# Minibinder design against a Sorangium TonB C-terminal domain-containing protein

The target was a TonB C-terminal domain-containing protein from Sorangium.

Target sequence: MRCLEPGEADAGWLPPSPQPEPPPDDAGAPPDGGAPDAAPIDGGVPDASIVSAPPPLVEVREPEFMNGDVPNVAKRLEKVSTDLAQCVADHGGLSGASGSVKIQFLVRVRGRAEGVEILESRGVTSDAQRCIRQFLKNRAIGTPSADPVGVTVTLSLRAAK

Starting binder sequence: SLLYRRLREAYRYFLRTGKASDLMLDMFRVAIRMVKKGKKKSEIRKWLKFMLGMAKDEEVKRIIRELLEELERQ

Here is the predicted structure of the unmutated complex.
């Protein structure tokens, strides 16, 4: 893309100071795990579609880092793997024997996951993905080695027997 | 370099128009710093692709793709 730029060689340009934006609410997840209880879809639906599957087994794959690292991020995610599995169980379960969710987020000096996005998923409903994003939003995830660090991590999911 | 100039222009544009989130603006600042410091092409590519995965606005995505194309022309 070509731009017209008076003063293109703005030699005095400096990056703006780091934005001291206050973090949003640090309660990362609303009690959205309450979705089954508040405005439930449910209406007592027959068992064919409704029995909550057992939560899947969640494996946190080795994270990839950009612009630094966050040493304990995998351990932090493992500690909440049951909650992540519950997002899937509450929202349709796995569509097959296995699935995956590839997640990206930034970690700034406060050590929280920001801008959580799901890049790719397999076997997991959109509602489960929203649950996972909301759960991780602003959650304490570890101290980054630089400000900010990009994190990409994949959750491997398997149906519980 | 042309990439550096285009990154700064994109940053100023999105700062002025508000089309990029504060997180995305922060990521542009990182990209600008990487290029200024002469980081390897492969490192800059990884960061720009990461930015693309985080972007929600279609114009932001388009400009990041153009920056990736510019990087590969170097």
């Amino acid at each position: 893309m070509r731009c017209l730029e008076p003063g293109e060689a703005d030699a005095g340009w400096l990056p703006p100071s780091p934005q001291p934006e206050p973090p949003p609410d640090d309660a990362g997840a609303p009690p959205d795990g309450g979705a089954p209880d508040a405005a439930p879809i449910d209406g007592g639906v027959p068992d064919a579609s409704i029995v909550s599957a057992p939560p899947p087994l969640v494996e946190v794959r080795e994270p990839e880092f950009m612009n630094g690292d966050v040493p304990n991020v995998a351990k932090r995610l493992e500690k909440v793997s049951t909650d992540l599995a519950q997002c899937v169980a509450d929202h349709g379960g796995l569509s097959g024997a296995s699935g995956s969710v590839k997640i990206q987020f930034l970690v700034r000096v406060r050590g929280r996951a920001e801008g959580v996005e799901i890049l790719e998923s397999r076997g997991v409903t959109s509602d489960a993905q929203r649950c996972i994003r909301q759960f991780l939003k602003n959650r304490a995830i570890g101290t980054p080695s630089a400000d900010p660090v990009g994190v990409t991590v994949t959750l491997s999911l398997r149906a519980a027997k | 370099s042309l990439l550096y100039r285009r990154l700064r222009e994109a940053y100023r544009y999105f700062l002025r128009t508000g089309k990029a989130s504060d997180l995305m603006l922060d990521m542009f600042r990182v990209a600008i710093r990487m290029v200024k410091k002469g980081k390897k092409k492969s490192e800059i590519r990884k960061w720009l692709k990461f930015m693309l995965g985080m972007a929600k606005d279609e114009e932001v995505k388009r400009i990041i793709r153009e920056l990736l194309e510019e990087l590969e022309r170097q």

All structures, and every judgment of whether a mutation helped, harmed or preserved binding, came from computation rather than measurement.

## Helix 3 against target M66 and L106

The first mutant, M54H, replaced a helix 3 methionine that lay against target F105, L106 and G115. Predicted binding was greatly reduced from that of the starting design. The model found no reliable placement for the mutant; perhaps a rigid imidazole ring could not fit where the flexible methionine had.

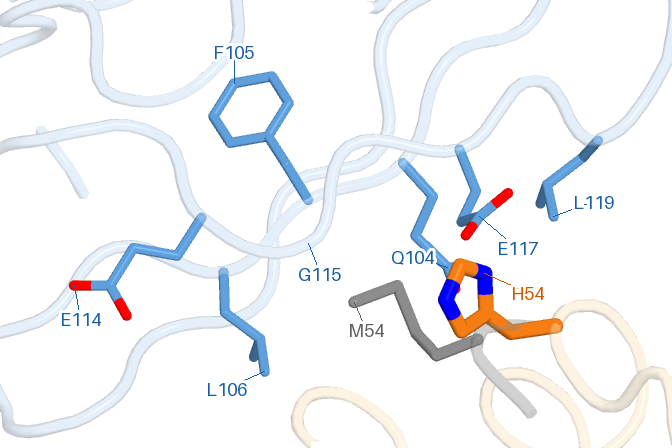
M54H, with the old side chain in gray, the new one in orange, and target residues including F105, L106 and G115 in blue. Throughout, dashed lines are the polar contacts of just the one model drawn; the discussion ignores those that don't recur across predictions.

K46L, also on helix 3, exchanged a lysine resting on target M66 for leucine. The calculation strongly disfavored it and gave no dependable complex. Leucine would seem a reasonable partner for methionine, so that contact alone did not explain the loss.

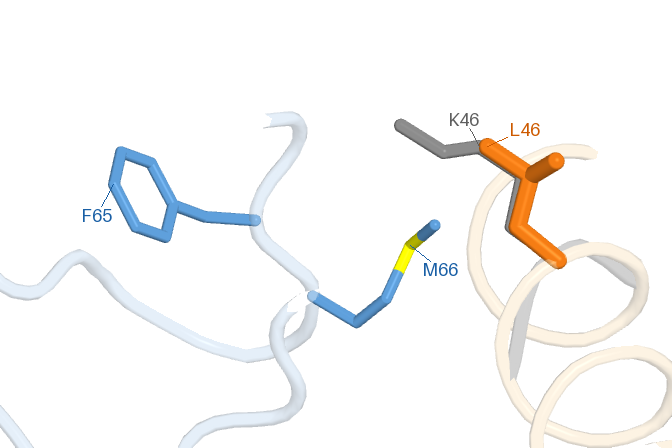
K46L near target F65 and M66, overlaid on the earlier pose.

K46Q/F50T changed the same lysine along with F50, whose ring touched target M66, Q104, L106 and G150. By the model, this mutant was far less likely to bind, and its position on the target was uncertain. Threonine probably could not cover the same surface as phenylalanine, although K46Q may have contributed.

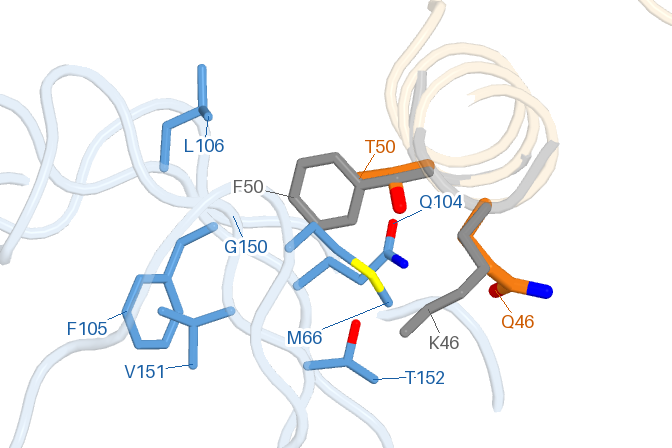
K46Q/F50T on the earlier pose, with target M66, Q104, L106 and G150.

R29V/K46I altered a helix 2 arginine with no consistent target partner and, again, the lysine beside target M66. Predicted binding fell sharply, leaving no trustworthy pose. Position 46 was a suspect because of K46L, but the two mutations were not separated.

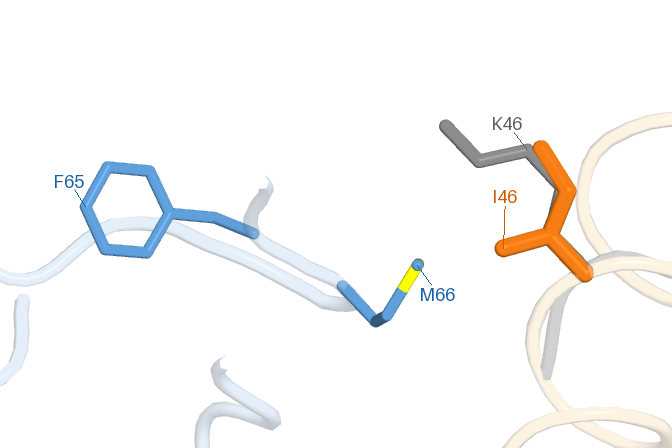
K46I beside target F65 and M66, superimposed on the earlier pose.

## Helix 1, helix 2 and the target R108 loop

Y4G removed a helix 1 tyrosine that made no persistent contact with the target. Predicted binding was essentially unchanged, and the starting design remained the running best. The binder shifted, but glycine likewise found no partner, suggesting that this side chain mattered little to the interface.

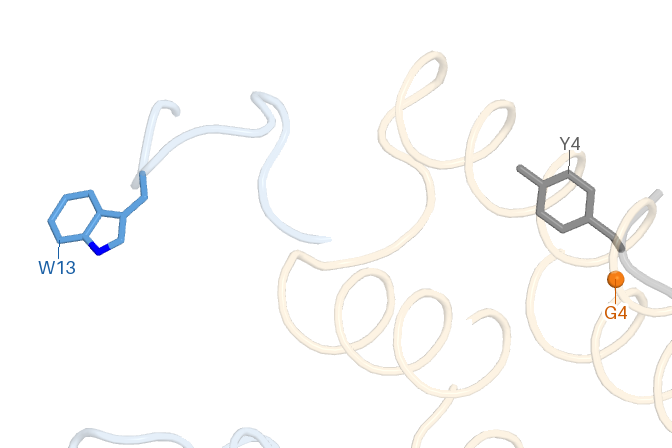
Y4G, shown with target W13.

L23N put a polar amide in place of a helix 2 leucine that touched target L106 and E114. Predicted binding improved, and the mutant became the running best. In an adjusted pose, N23 kept the contact with L106 and formed a hydrogen bond to target R108. Asparagine probably suited this boundary between a hydrophobic strand residue and charged loop residues, since it could touch the former while bonding to the latter.

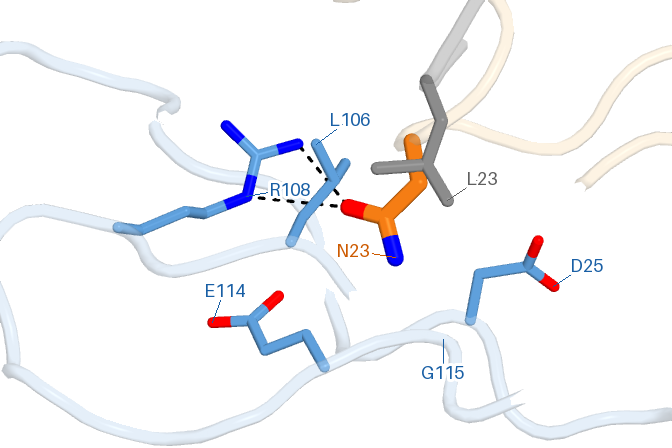
L23N among target L106, R108 and E114.

With L23N carried forward, K36A shortened a helix 2 lysine that had no regular contact with the target. The mutant was about as likely to bind, by the model, and was not kept. Although the pose moved, A36 also stayed out of the interface.

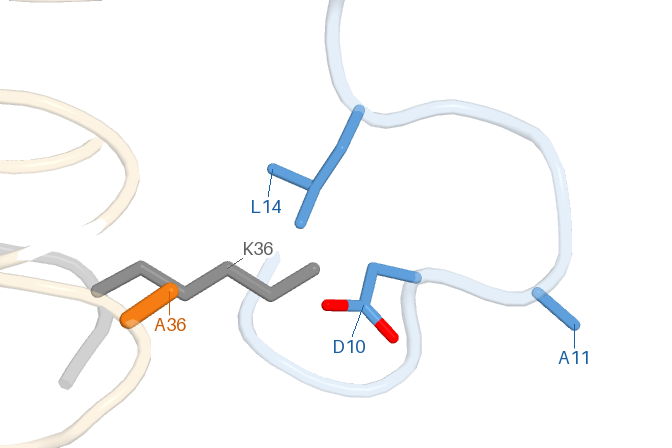
K36A, shown with target D10, A11 and L14.

D26Y/M27I changed neighbors on helix 2. In the running best, binder D26 formed a salt bridge with target R108, and M27 leaned on target L106. The pair was heavily disfavored by the calculation. Y26 reached target L106, R108 and P148 and hydrogen-bonded to D147, while I27 still met L106. However, the binder moved, N23 lost its hold on L106 and R108, and M54 left target F105. The bulky tyrosine may have gained its contacts at the expense of better ones, though the branched isoleucine could share the blame.

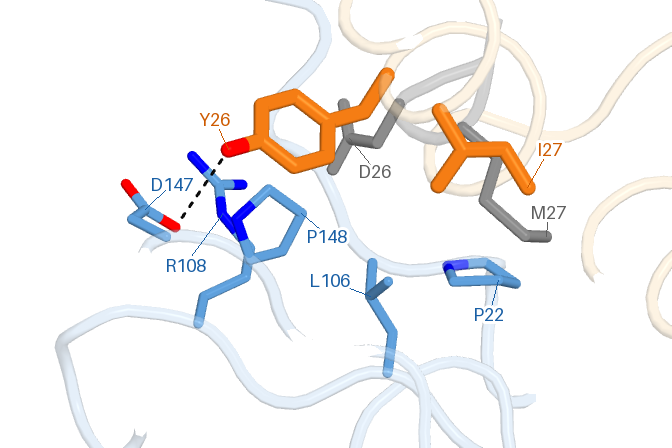
D26Y/M27I with target L106, R108, D147 and P148.

D26A cut the same aspartate, the salt-bridge partner of target R108, back to a methyl group. The calculation favored it, and L23N/D26A became the running best. A26 sat against target P148 in a shifted pose, where binder D22 took over the salt bridge to R108 and N23 gained a hydrogen bond to target E114. A small side chain plausibly let helix 2 settle more comfortably, outweighing the new proximity of binder R29 to the similarly charged R108.

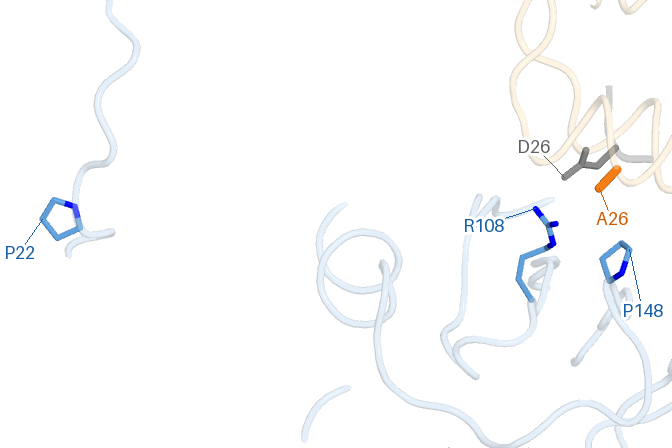
D26A near target R108 and P148.

## The surface around target Q104, L106 and G115

K46A truncated the helix 3 lysine, which by then only grazed target M66. Predicted binding stayed about the same, and lysine was retained. Alanine made similarly marginal contact, so the positive charge appeared dispensable in this design. The earlier losses at position 46 may have reflected the particular replacements or the different background.

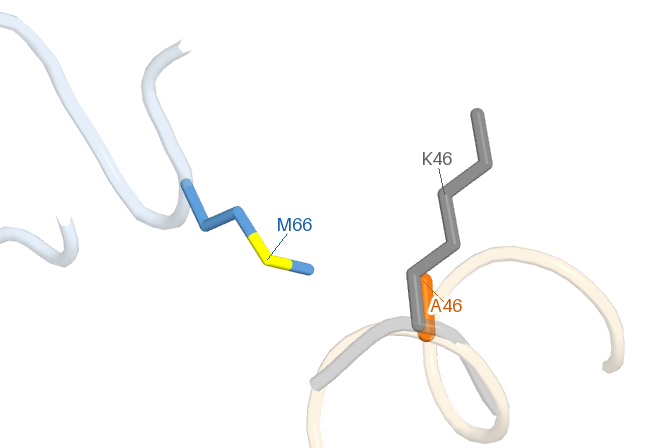
K46A beside target M66.

F50Y added a hydroxyl to the ring seated among target M66, Q104, L106 and G150. The model rated this mutant less likely to bind. Y50 hydrogen-bonded to the backbone of target F105 and V151, but the pose changed and the ring lost L106. The new bonds apparently did not repay the lost packing and the cost of taking a hydroxyl out of water.

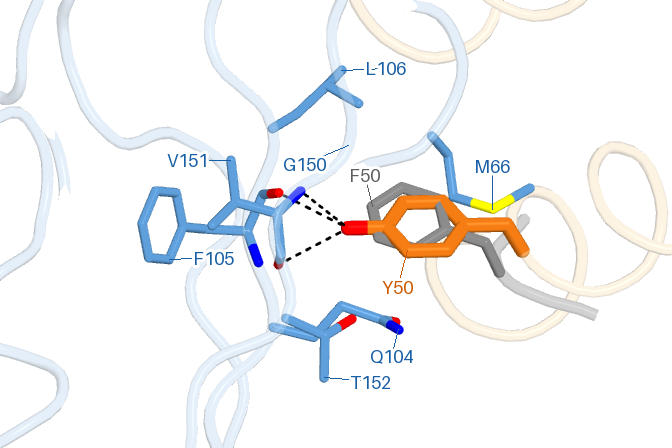
F50Y with target M66, Q104, F105, L106, G150 and V151.

M54W introduced a large indole where methionine, in the current pose, touched target Q104, F105 and G115. Predicted binding was reduced. The binder repositioned, with W54 against L106 and G115 and no longer against Q104 or F105. As with histidine, a rigid ring seemed poorly matched to this site.

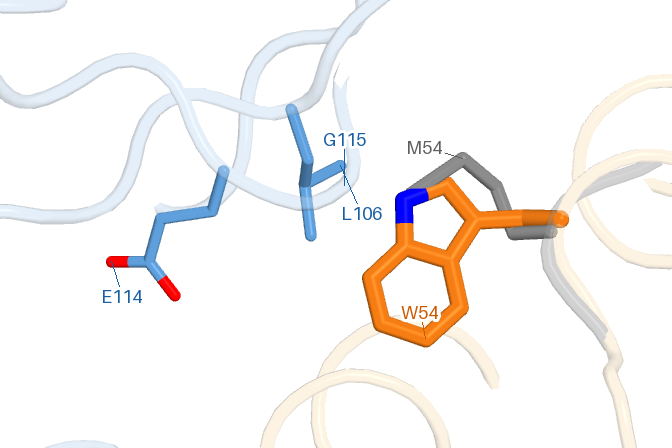
M54W near target L106, E114 and G115, with the old binder overlaid on the new pose.

M27K gave a positive charge to the helix 2 position lying on target L106. This mutant was much less likely to bind, by the model. K27 still reached L106 in an altered pose, and binder K46 regained contact with target M66. The likely penalty was holding a charged group against a hydrophobic surface with no acidic partner.

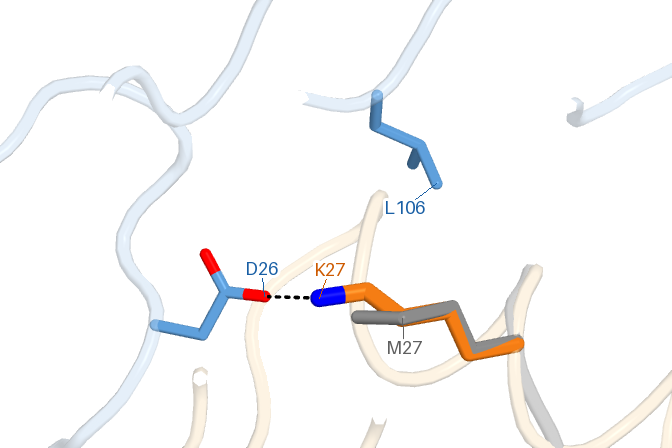
M27K with target D26 and L106, the old binder being placed on the new pose.

D22Q/F50T neutralized the aspartate paired with target R108 and removed the ring spanning target M66, Q104, L106 and G150. Predicted binding dropped steeply. Q22 scarcely reached R108, T50 kept only M66, and binder M54 lost target G115, although K46 gained contact with M66. Both the broken salt bridge and the smaller hydrophobic footprint could have mattered.

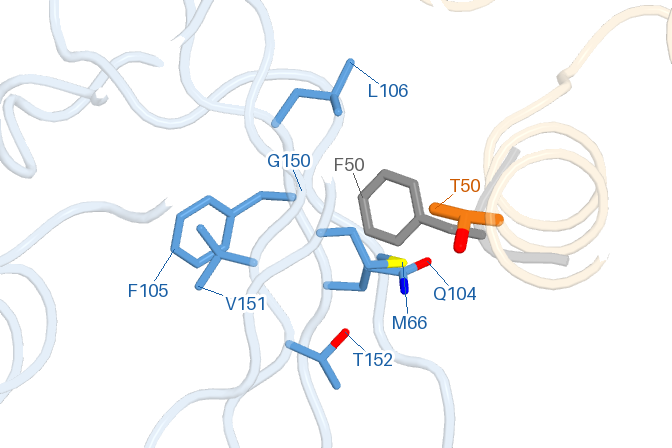
F50T facing target M66, Q104, L106 and G150.

M27L/M54Q replaced two methionines, the first on target L106 and the second on target Q104, F105 and G115. The calculation favored the pair, and both mutations joined L23N/D26A in the running best. L27 met target P148, while Q54 lay against L106 and G115 and hydrogen-bonded to the G115 backbone. Binder F50 also gained target F105, and K46 gained M66. Leucine kept position 27 hydrophobic, and glutamine offered a methionine-like reach with a polar tip, so either or both could account for the gain.

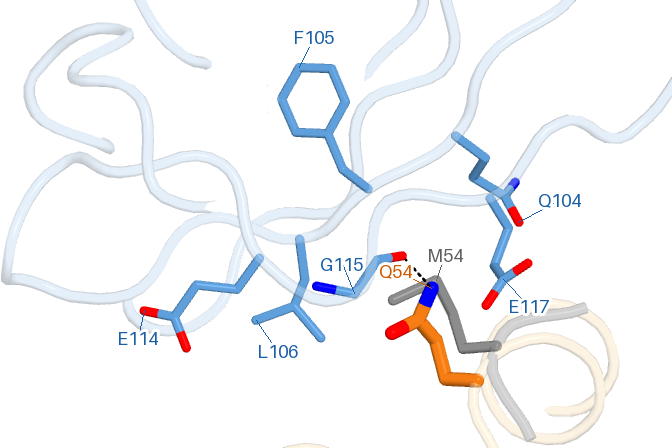
M54Q with target Q104, F105, L106 and G115.

## The target P148 loop and neighboring strands

A26L/K56R enlarged the alanine on target P148 and exchanged the loop lysine that formed a salt bridge with target E117. Predicted binding was reduced relative to the running best. R56 preserved the bridge, L26 touched target R108 as well as P148, and Q54 gained a hydrogen bond to target Q104. The accompanying movement drew binder R29 away from R108 but also separated L27 from P148 and K46 from M66. Crowding at position 26 would agree with the tyrosine result, though neither bulky residue was tested alone.

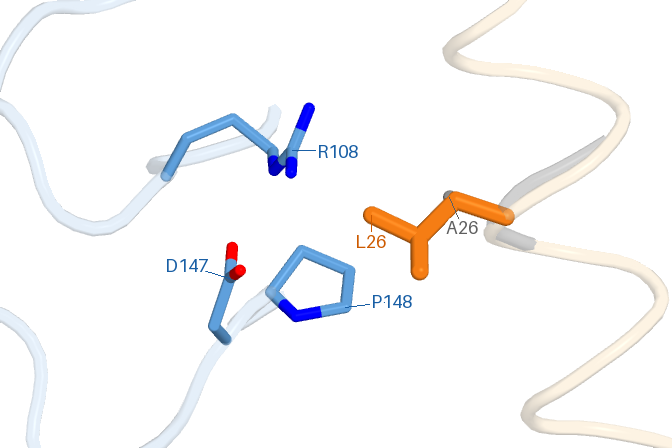
A26L near target R108, D147 and P148, with the old binder superimposed on the new pose.

F50P placed proline within helix 3, where phenylalanine contacted target M66, Q104, F105, L106 and G150. The calculation strongly disfavored it, and no credible complex emerged. Proline removed the aromatic surface and, lacking a backbone amide hydrogen, probably disturbed the helix too.

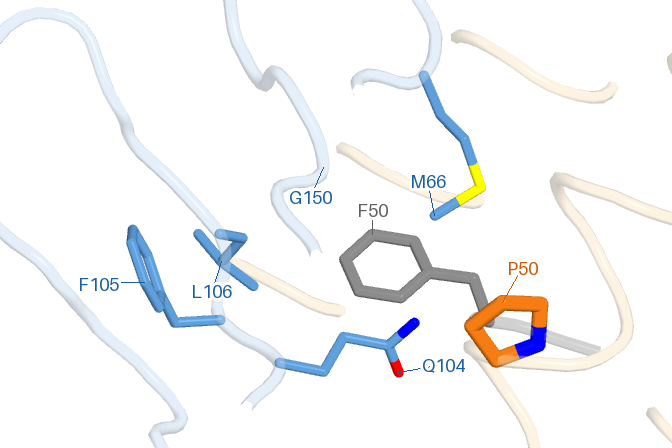
F50P overlaid on the earlier pose, with target M66, Q104, F105, L106 and G150.

D22Y/L27Y put tyrosines at two helix 2 positions, where D22 by then only brushed target R108 and L27 rested on target P148. The model judged the mutant far less likely to bind and could not place it with confidence. Two large rings may have kept the helix from approaching the target loops.

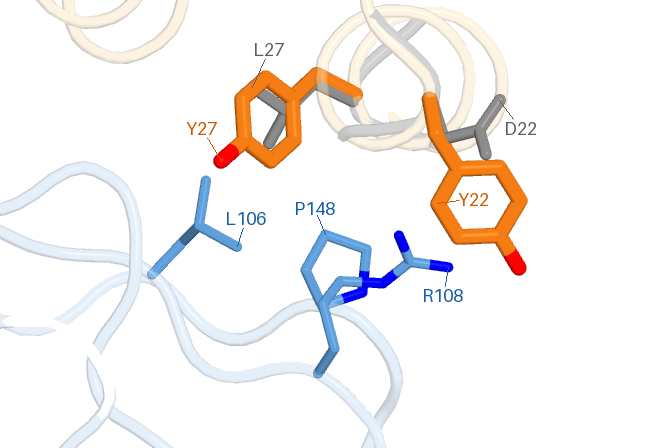
D22Y/L27Y on the earlier pose, beside target L106, R108 and P148.

F50D substituted a short acidic side chain for the ring covering target M66, Q104, F105, L106 and G150. Predicted binding was greatly reduced, and the binding geometry was unresolved. A carboxylate would be expected to fill little of this largely nonpolar site and to be costly to bury there.

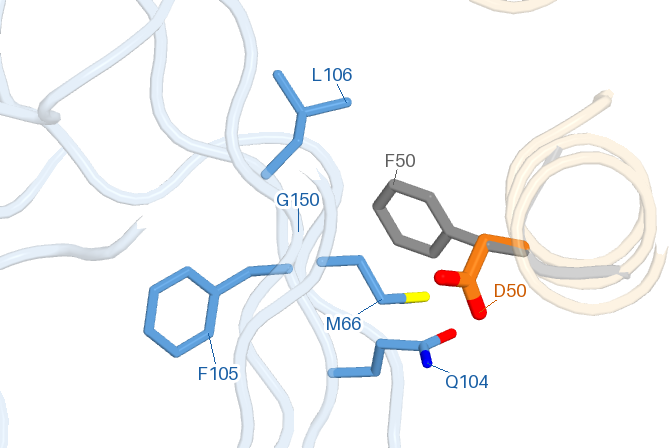
F50D superimposed on the earlier pose, among target M66, Q104, F105, L106 and G150.

## The interface as a whole

The best design overall was L23N/D26A/M27L/M54Q. By the model, it was far more likely to bind than the starting design, and its interface was predicted with confidence.

Final binder sequence: SLLYRRLREAYRYFLRTGKASDNMLALFRVAIRMVKKGKKKSEIRKWLKFMLGQAKDEEVKRIIRELLEELERQ

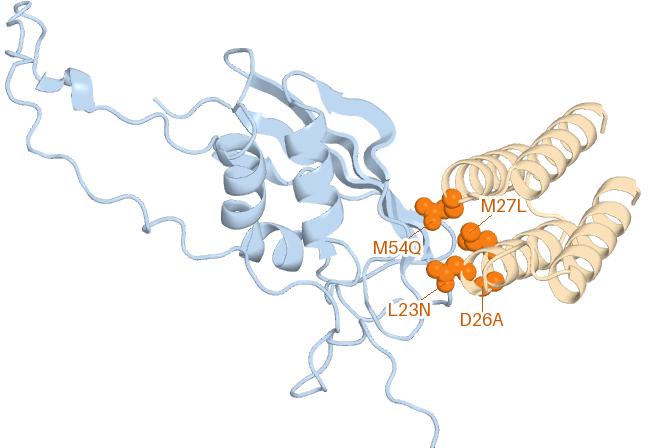
The final complex, with the target in pale blue, the binder in pale orange and the side chains changed by L23N/D26A/M27L/M54Q as orange spheres.

The predictions favored a hydrophobic center built on binder F50, which covered target M66, Q104, F105, L106 and G150. Tyrosine, proline and aspartate were disfavored there, as were both double mutants containing threonine. Binder W47 lay alongside on target M66, N67 and P148, and V30 touched N67, but neither was varied.

On helix 2, the calculation preferred compact side chains: asparagine at 23 to hydrogen-bond with target R108 and E114, alanine at 26 against P148, and an aliphatic residue at 27. On helix 3, it preferred a flexible, unbranched side chain at 54, where glutamine could bond to the target G115 backbone, although Q54 was only assessed together with L27. At the edge, a basic residue at 56 paired with target E117, an interaction whose importance went untested.

The predictions argued against lysine at 27, rings at 54 and, on the evidence of double mutants only, added bulk at 22, 26 and 27. Position 46 called for caution, since alanine was tolerated in a later design but leucine was strongly disfavored in the starting one. Extra hydrogen bonds did not by themselves improve predicted binding: the favored mutants added them while keeping helices 2 and 3 packed on the target surface around L106.